Biochemist: What are the two sequences?

Structural biologist: The target is a G5 domain-containing protein from Finegoldia, possibly just one domain of it: MKKYGEDVAIVEENPKPTKIYDNNLRQGEQIVIKKGTPTIKKLYYEDINGQPTIKKEEIIEEGSPTVIRVGTKGIVNDLNVSKSDM

The starting binder is an antibody Fv, with heavy and light variable domains: VH: EVQLVESGGGLVQPGGSLRLSCATSGYLLLEGAIHWVRQAPGKGLEWVASIKYSDDKTNYNQRFKGRFTISLDKSKRTAYLQMNSLRAEDTAVYYCASNLNDYLDYWGQGTLVTVSS VL: DIQMTQSPSSLSASVGDRVTITCRASQSVEYDDDDLLHWYQQKPGKAPKVLISYAVVLESGVPSRFSGSGSGTDFTLTISSLQPEDFATYYCQHSLNDPLTFGQGTKVEIK

Modelled complex:
Amino acid sequence: MKKYGEDVAIVEENPKPTKIYDNNLRQGEQIVIKKGTPTIKKLYYEDINGQPTIKKEEIIEEGSPTVIRVGTKGIVNDLNVSKSDM
Amino acid sequence: EVQLVESGGGLVQPGGSLRLSCATSGYLLLEGAIHWVRQAPGKGLEWVASIKYSDDKTNYNQRFKGRFTISLDKSKRTAYLQMNSLRAEDTAVYYCASNLNDYLDYWGQGTLVTVSS
Amino acid sequence: DIQMTQSPSSLSASVGDRVTITCRASQSVEYDDDDLLHWYQQKPGKAPKVLISYAVVLESGVPSRFSGSGSGTDFTLTISSLQPEDFATYYCQHSLNDPLTFGQGTKVEIK
């Protein structure tokens, strides 16, 4: 078994954006209301039989998603929205 | 810090073969893949192939119809692109890239392949 | 395969101008309410670098004059006040499925 020792990496994970649907905003319009920040993680990993294995994961800084307002006010009828209305 | 360094480019005659290397330094890509992307002179970007680090699953752009093979040597932390039956239209800068997210987070600086008589 | 069509193919604008680049996918690139559409900047002689991810997320270190919008099939990259360092080619790219495809690129030149 070849061991590469313990390696440490700093990685950034961008949270996927959070959508807030807003009927006061026209359909098709989007407004970014909060700029997100990445989650910063420290990964500790080791090669085991040529396969990297995560031993430990630490969050150095909790990220926050970009938040957008997505318009739903109908200036143009969306037939798909009508079909999925529950 | 993740770094990707391509090598192995050069001048080759039509019908020839060439193997490109993508040496990685820093950590291994545990959930991601190594990709090859090429750019012909003055042209746009074209995805070539990928290999997942975790299970060696490969995916190919069908335009290359089995002429190109991607592989990974985990002990050397190096990915390869074997290119066979090269044609003039394969002349391009070949980049390796990697993803931690759903997009290509890291790129090498590329290696030039020239296919010419 | 999903075709990505950018418009315009090139443009020339003055410093301070608002620049808009569009990208259309031949089919939706949405997965689980996330648009898997990303924008890259490539300066001459350099590798591309990601500028905007998931249509709207500004990557770390990217100036606030850059923004992205759109969903599904129609996407826009905007530079609100063009600067000399924004001379580059911009690409959209989807990551919904294989093959990953890029738009043909939009070259931005400063007058």

Biochemist: And the site?

Structural biologist: It spans several strands and loops of the target. The heavy chain meets target Val11, Tyr45, Pro52 and Ile54, while the light chain lies along target Pro17, Lys19, Tyr21 and Ile68. Both reach target Asn14 and Lys16. Numbering runs sequentially along each chain, without an antibody scheme. All structures and binding outcomes here are predictions, with no measured affinities behind them.

Biochemist: What does light-chain V57I do?

Structural biologist: It is predicted to be deleterious. Val57, in CDR-L2, rests against target Pro17, and with isoleucine the model cannot place the antibody reliably. The contacts don't explain why one extra carbon matters here. The starting design remains the running best.

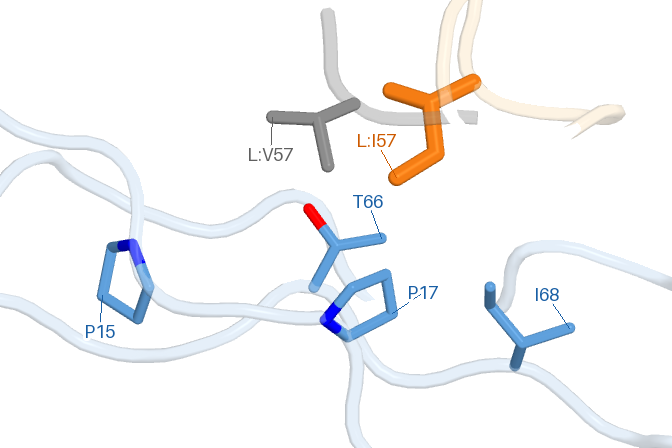
Light-chain V57I near target Pro17, Thr66 and Ile68, with the old side chain gray, the new one orange and target residues blue. Each close-up shows one of several predicted models, with close polar atoms joined by dashes; only those that persist from model to model count as bonds in the text.

Biochemist: How about heavy-chain Y27K + light-chain E59Y?

Structural biologist: That candidate is less likely to bind, by the model, and is dropped. Heavy-chain Tyr27 in CDR-H1 lies against target Ala9 and Tyr45, and light-chain Glu59 in CDR-L2 hydrogen-bonds to target Asn14. With both replaced, the pose is uncertain, and either substitution could be responsible.

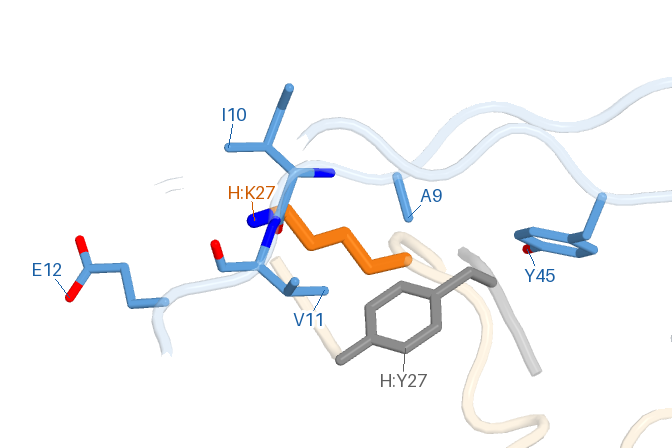
Heavy-chain Y27K, laid onto the earlier pose, near target Ala9, Val11 and Tyr45.

Biochemist: And light-chain S60H?

Structural biologist: It is predicted to be neutral. Ser60 in CDR-L2 only grazes target Glu12, so there may be little to lose, though the histidine's contacts cannot be read with confidence. Serine stays.

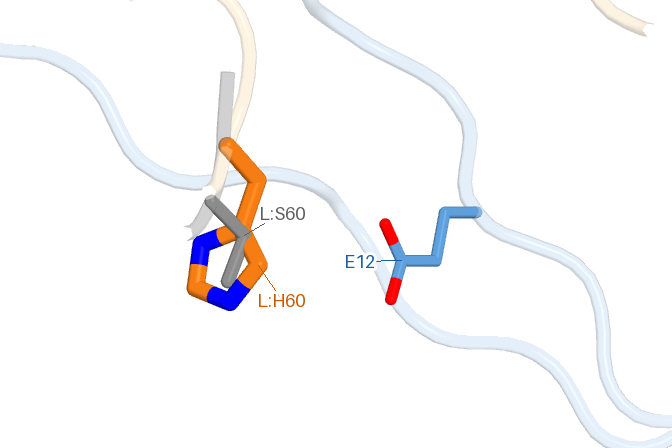
Light-chain S60H beside target Glu12.

Biochemist: What happens with light-chain V57Q?

Structural biologist: The candidate is about as likely to bind as the running best, by the model. Glutamine keeps the contact with target Pro17, and its amide hydrogen-bonds to the backbone of target Pro15. The pose shifts, and heavy-chain Arg77 gains a salt bridge to target Asp47. These additions bring no net advantage, so valine stays.

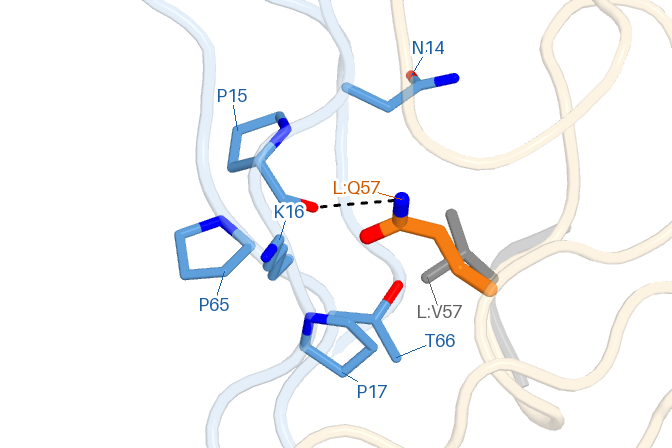
Light-chain V57Q among target Pro15, Pro17 and Thr66.

Biochemist: What about heavy-chain D102N?

Structural biologist: The prediction is deleterious. Asp102 in CDR-H3 forms a salt bridge with target Lys16, and the asparagine version has no dependable pose. Asparagine is nearly the same shape but uncharged, which suggests that the charge is what counts. Aspartate is retained.

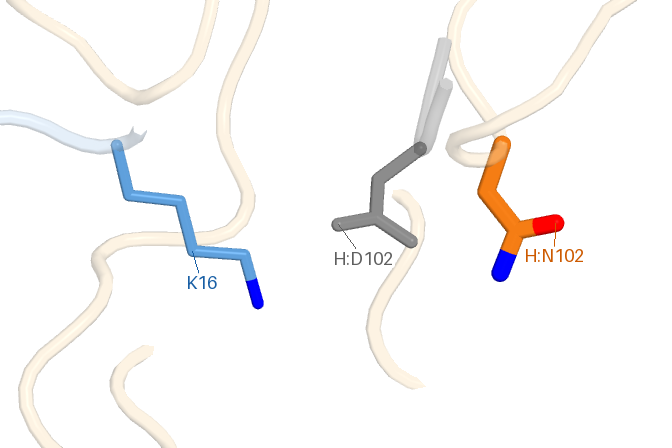
Heavy-chain D102N, laid onto the earlier pose, beside target Lys16.

Biochemist: How does heavy-chain L30E fare?

Structural biologist: By the model, it is less likely to bind. Leu30 in CDR-H1 sits against target Pro52 and Ile54, whereas glutamate leaves the docking unresolved. Pressing a carboxylate onto that nonpolar surface probably strips it of water without supplying a partner. Leucine stays.

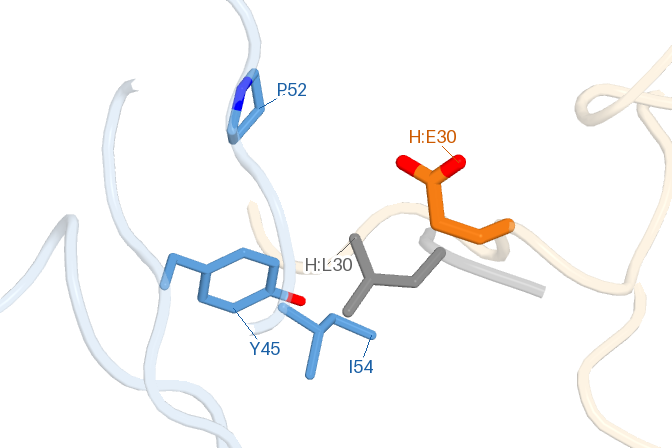
Heavy-chain L30E near target Tyr45, Pro52 and Ile54.

Biochemist: And light-chain D34L?

Structural biologist: It is predicted to be beneficial and becomes the running best. Asp34 in CDR-L1 touches target Lys16 and forms a salt bridge with it. Leucine gives up the bridge but lies against both Lys16 and Pro17. Lysine's long hydrocarbon stem and proline's ring plausibly make a good seat for it.

The pose also shifts. Heavy-chain Ser75 reaches target Gly50, and light-chain Val57 reaches target Thr66. Light-chain Val56 trades target Pro17 for Gln30, while light-chain Tyr54 and Leu58 lose target Lys16 and Lys35, respectively. The benefit may partly reflect this resettling.

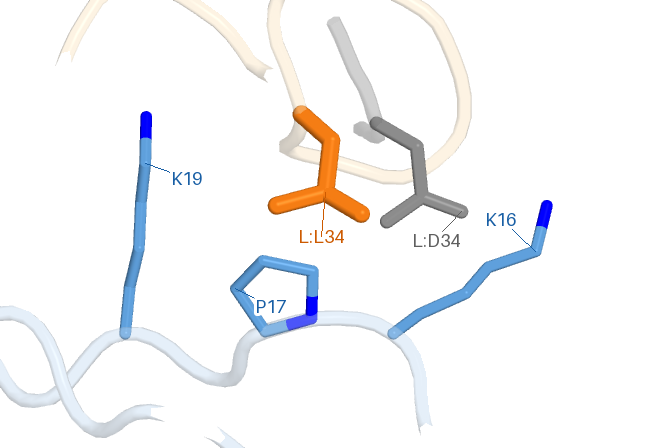
Light-chain D34L near target Lys16, Pro17 and Lys19.

Biochemist: What does light-chain Y54I do?

Structural biologist: It is predicted to be strongly deleterious. Tyr54 in CDR-L2 lies against target Pro17, and isoleucine yields no trustworthy complex. Aromatic rings pair well with proline, and a shorter, branched side chain probably cannot reproduce that fit. Tyrosine stays.

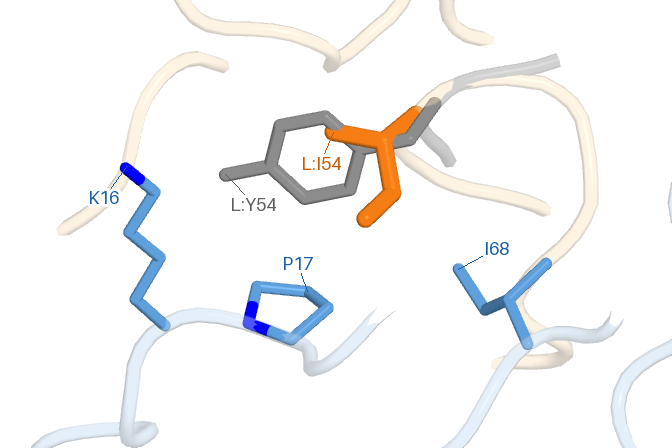
Light-chain Y54I near target Lys16, Pro17 and Ile68.

Biochemist: How about heavy-chain E31I + N101D?

Structural biologist: This candidate is more likely to bind, by the model, and both substitutions go forward. Glu31 in CDR-H1 sits near the like charge of target Glu13, while isoleucine just brushes Glu13 and Ile54. Position 101 in CDR-H3 skims target Asn14 before and after.

Elsewhere, heavy-chain Tyr27 gains packing against target Ala9 and Tyr45, heavy-chain Leu28 loses it against Tyr45, and heavy-chain Lys74 settles against target Gln51. Relief of repulsion is a reasonable guess, but neither substitution is tested alone.

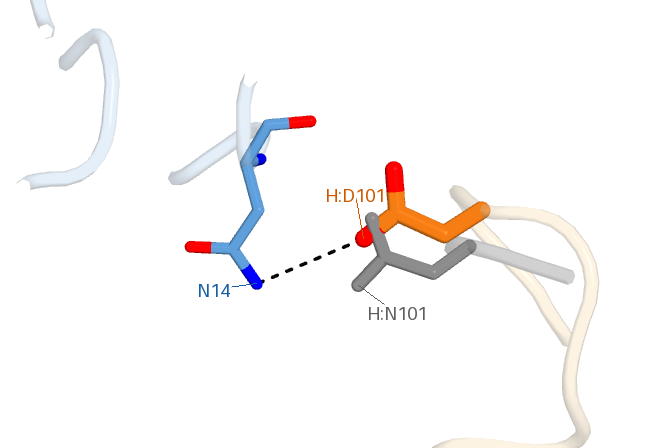
Heavy-chain N101D beside target Asn14.

Biochemist: What comes of light-chain L34G + Y54M?

Structural biologist: The pair is much less likely to bind, by the model, and is discarded. Leu34 and Tyr54 both touch target Pro17, and Leu34 also covers target Lys16. Without them, no credible pose emerges. Glycine has no side chain and methionine no ring, so the proline may be left poorly covered, though their shares can't be separated.

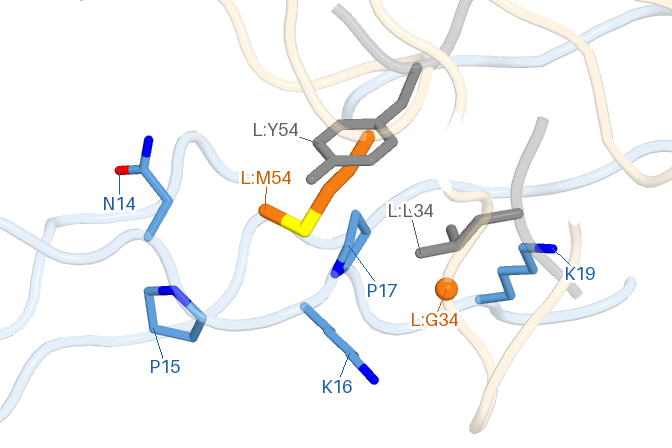
Light-chain L34G + Y54M around target Lys16 and Pro17.

Biochemist: And light-chain V57I, now on the current running best?

Structural biologist: This time it is predicted to be neutral. Isoleucine keeps valine's contacts with target Pro17 and Thr66 and adds Ile68. Heavy-chain Ile31 gains target Val11, while heavy-chain Tyr27 loses target Tyr45. The same substitution is deleterious in the starting design, so its effect seems to depend on the surrounding residues and pose. Valine stays.

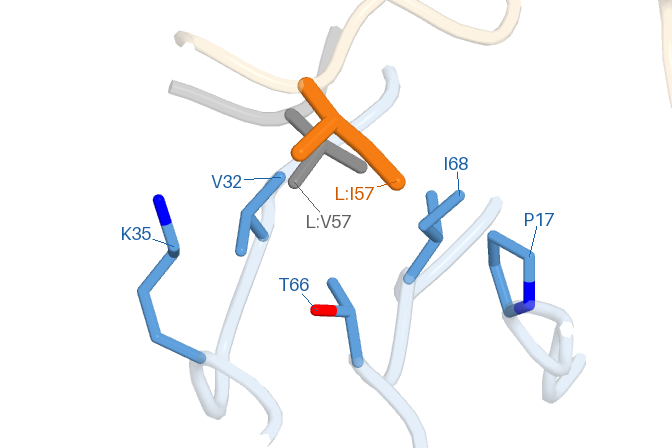
Light-chain V57I near target Pro17, Thr66 and Ile68.

Biochemist: What about light-chain Y54W?

Structural biologist: Tryptophan there is predicted to be deleterious and is not kept. It still meets target Pro17, as tyrosine does, and again heavy-chain Ile31 gains target Val11 while heavy-chain Tyr27 loses target Tyr45. The contacts don't explain the drop. Since isoleucine does poorly too, tyrosine's particular size and shape may matter.

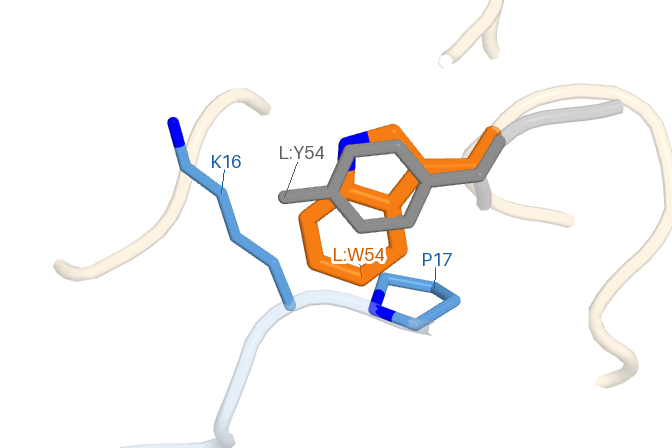
Light-chain Y54W beside target Lys16 and Pro17.

Biochemist: How does heavy-chain I31V compare?

Structural biologist: It comes out neutral in the prediction. Isoleucine only skims target Glu13 and Ile54, whereas valine nestles against target Val11. However, heavy-chain Tyr27 loses target Ala9 and Tyr45, and heavy-chain Leu30 loses target Ile54. Gains and losses may cancel, and isoleucine remains.

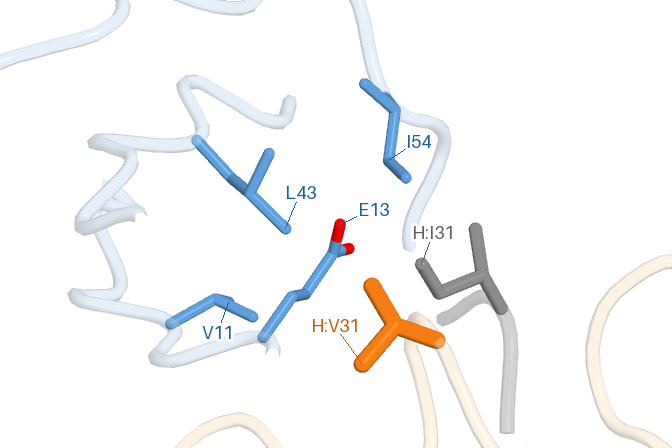
Heavy-chain I31V among target Val11, Glu13, Leu43 and Ile54.

Biochemist: And heavy-chain L30W + light-chain Y54W?

Structural biologist: Together they are predicted to be strongly deleterious, so neither is adopted. In the running best, heavy-chain Leu30 contacts target Tyr45 and Ile54, and light-chain Tyr54 contacts target Pro17. With two tryptophans, the arrangement is in doubt. Y54W alone does less harm, hinting that bulk at heavy-chain position 30 adds to the cost.

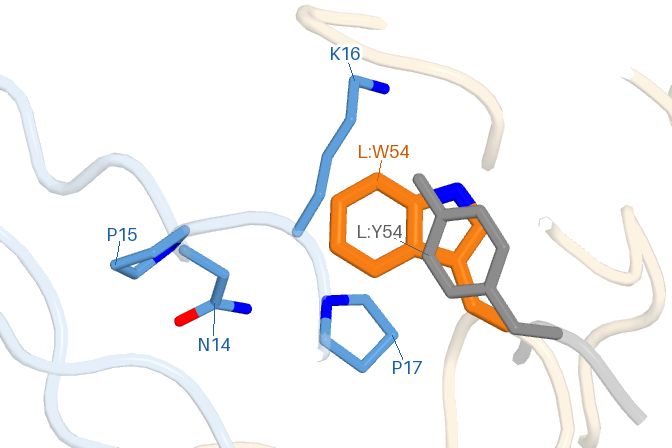
Light-chain Y54W near target Asn14, Pro15, Lys16 and Pro17.

Biochemist: What does heavy-chain L29F do?

Structural biologist: It makes binding more likely, by the model, and is carried forward. Leu29 in CDR-H1 touches target Val11, but phenylalanine lies against target Tyr45 and Pro52, both natural partners for an aromatic ring. Heavy-chain Leu30 gains target Leu43 and heavy-chain Ile31 picks up Val11, while heavy-chain Tyr27 lets go of target Ala9 and Tyr45. The loop appears to spread more favorably over this hydrophobic patch.

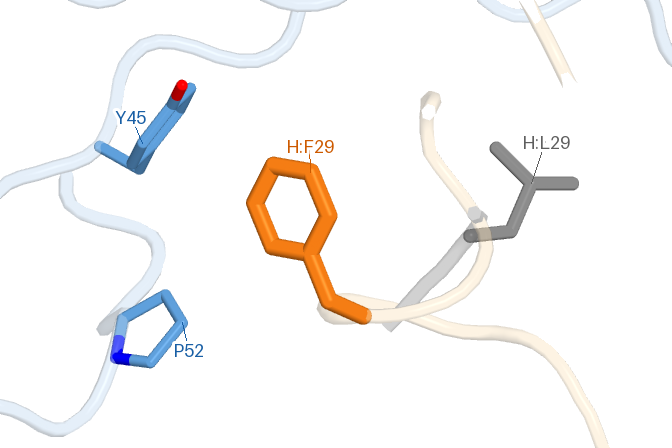
Heavy-chain L29F near target Tyr45 and Pro52, with the old binder laid onto the new pose.

Biochemist: How about heavy-chain I31F + light-chain V56S?

Structural biologist: The predicted effect is strongly deleterious, and the running best stands. Heavy-chain Phe31 keeps isoleucine's contacts with target Val11 and Leu43 and adds Ile54. In CDR-L2, Ser56 still touches target Gln30 and now hydrogen-bonds to it, but loses valine's contact with target Ile68. That lost hydrophobic contact or crowding by the ring could be responsible, and the pair cannot tell us which.

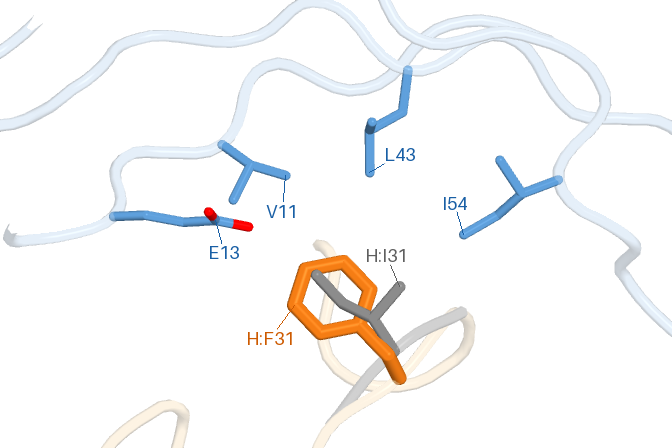
Heavy-chain I31F among target Val11, Glu13, Leu43 and Ile54.

Biochemist: And light-chain L34F + D35E?

Structural biologist: That candidate is less likely to bind, by the model, and is set aside. Phe34 meets target Lys16 and Pro17 as leucine does, and Glu35 preserves aspartate's salt bridge to target Lys19. Light-chain Glu30 gains a bridge to Lys19 too, while light-chain Asp33 swaps its backbone hydrogen bond with that lysine for packing. The larger side chains may disturb CDR-L1, but the contacts give no clear cause.

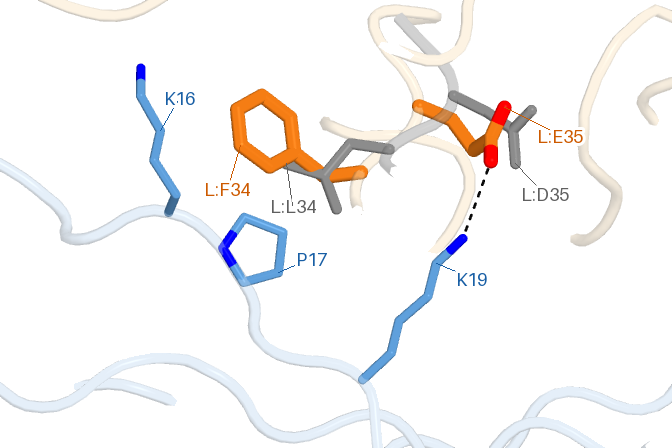
Light-chain L34F + D35E near target Lys16, Pro17 and Lys19.

Biochemist: What happens with heavy-chain Y53I + D101E?

Structural biologist: The pair is predicted to be beneficial and becomes the running best. Position 53 in CDR-H2 has no consistent target contact with either residue. Asp101 only grazes target Asn14, whereas glutamate, one carbon longer, lies against it and hydrogen-bonds to its backbone. The added reach is a plausible explanation, although an indirect contribution from Y53I cannot be excluded.

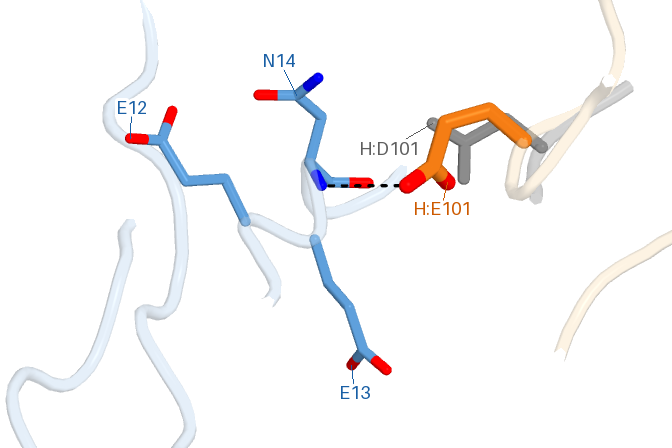
Heavy-chain D101E near target Glu12, Glu13 and Asn14.

Biochemist: Which design is best overall?

Structural biologist: That one. Relative to the start, it carries heavy-chain L29F + E31I + Y53I + N101E and light-chain D34L. It is far more likely to bind, by the model, and its interface is confidently predicted. Its sequence is: VH: EVQLVESGGGLVQPGGSLRLSCATSGYLFLIGAIHWVRQAPGKGLEWVASIKISDDKTNYNQRFKGRFTISLDKSKRTAYLQMNSLRAEDTAVYYCASNLEDYLDYWGQGTLVTVSS VL: DIQMTQSPSSLSASVGDRVTITCRASQSVEYDDLDLLHWYQQKPGKAPKVLISYAVVLESGVPSRFSGSGSGTDFTLTISSLQPEDFATYYCQHSLNDPLTFGQGTKVEIK

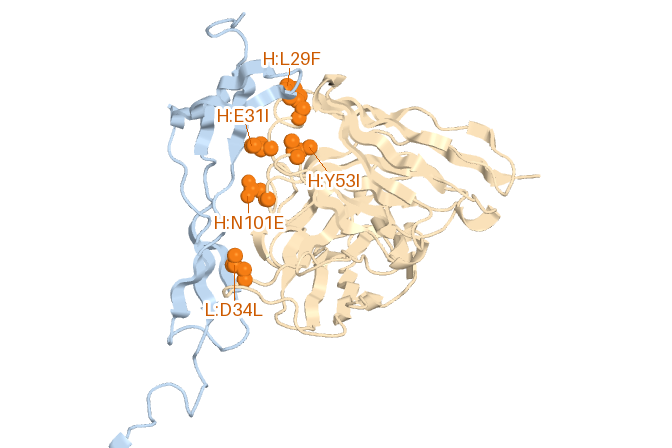
The whole final complex, with the target pale blue, the binder pale orange and side chains that differ from the start as orange spheres.

Biochemist: So what does this target want from a binder?

Structural biologist: The predictions favor nonpolar cover for two patches. Target Val11, Leu43, Tyr45, Pro52 and Ile54 take an aromatic ring at heavy-chain position 29, leucine at 30 and isoleucine or valine at 31. Target Pro17 and its surroundings suit light-chain Leu34, Tyr54, Val56 and Val57, with some latitude at 57.

The favored polar contacts are heavy-chain Asp102 with target Lys16, light-chain Asp35 with target Lys19, light-chain Asp33 with target Lys19 and Tyr21, and probably heavy-chain Glu101 with the target's Asn14 backbone.

The predictions argue against neutralizing heavy-chain Asp102, putting glutamate or probably tryptophan at heavy-chain position 30, and replacing light-chain Tyr54. More tentatively, they discourage an acid at heavy-chain position 31, next to target Glu13. An extra hydrogen bond or salt bridge does not by itself improve predicted binding, and side chains that fit the nonpolar patches seem to matter more.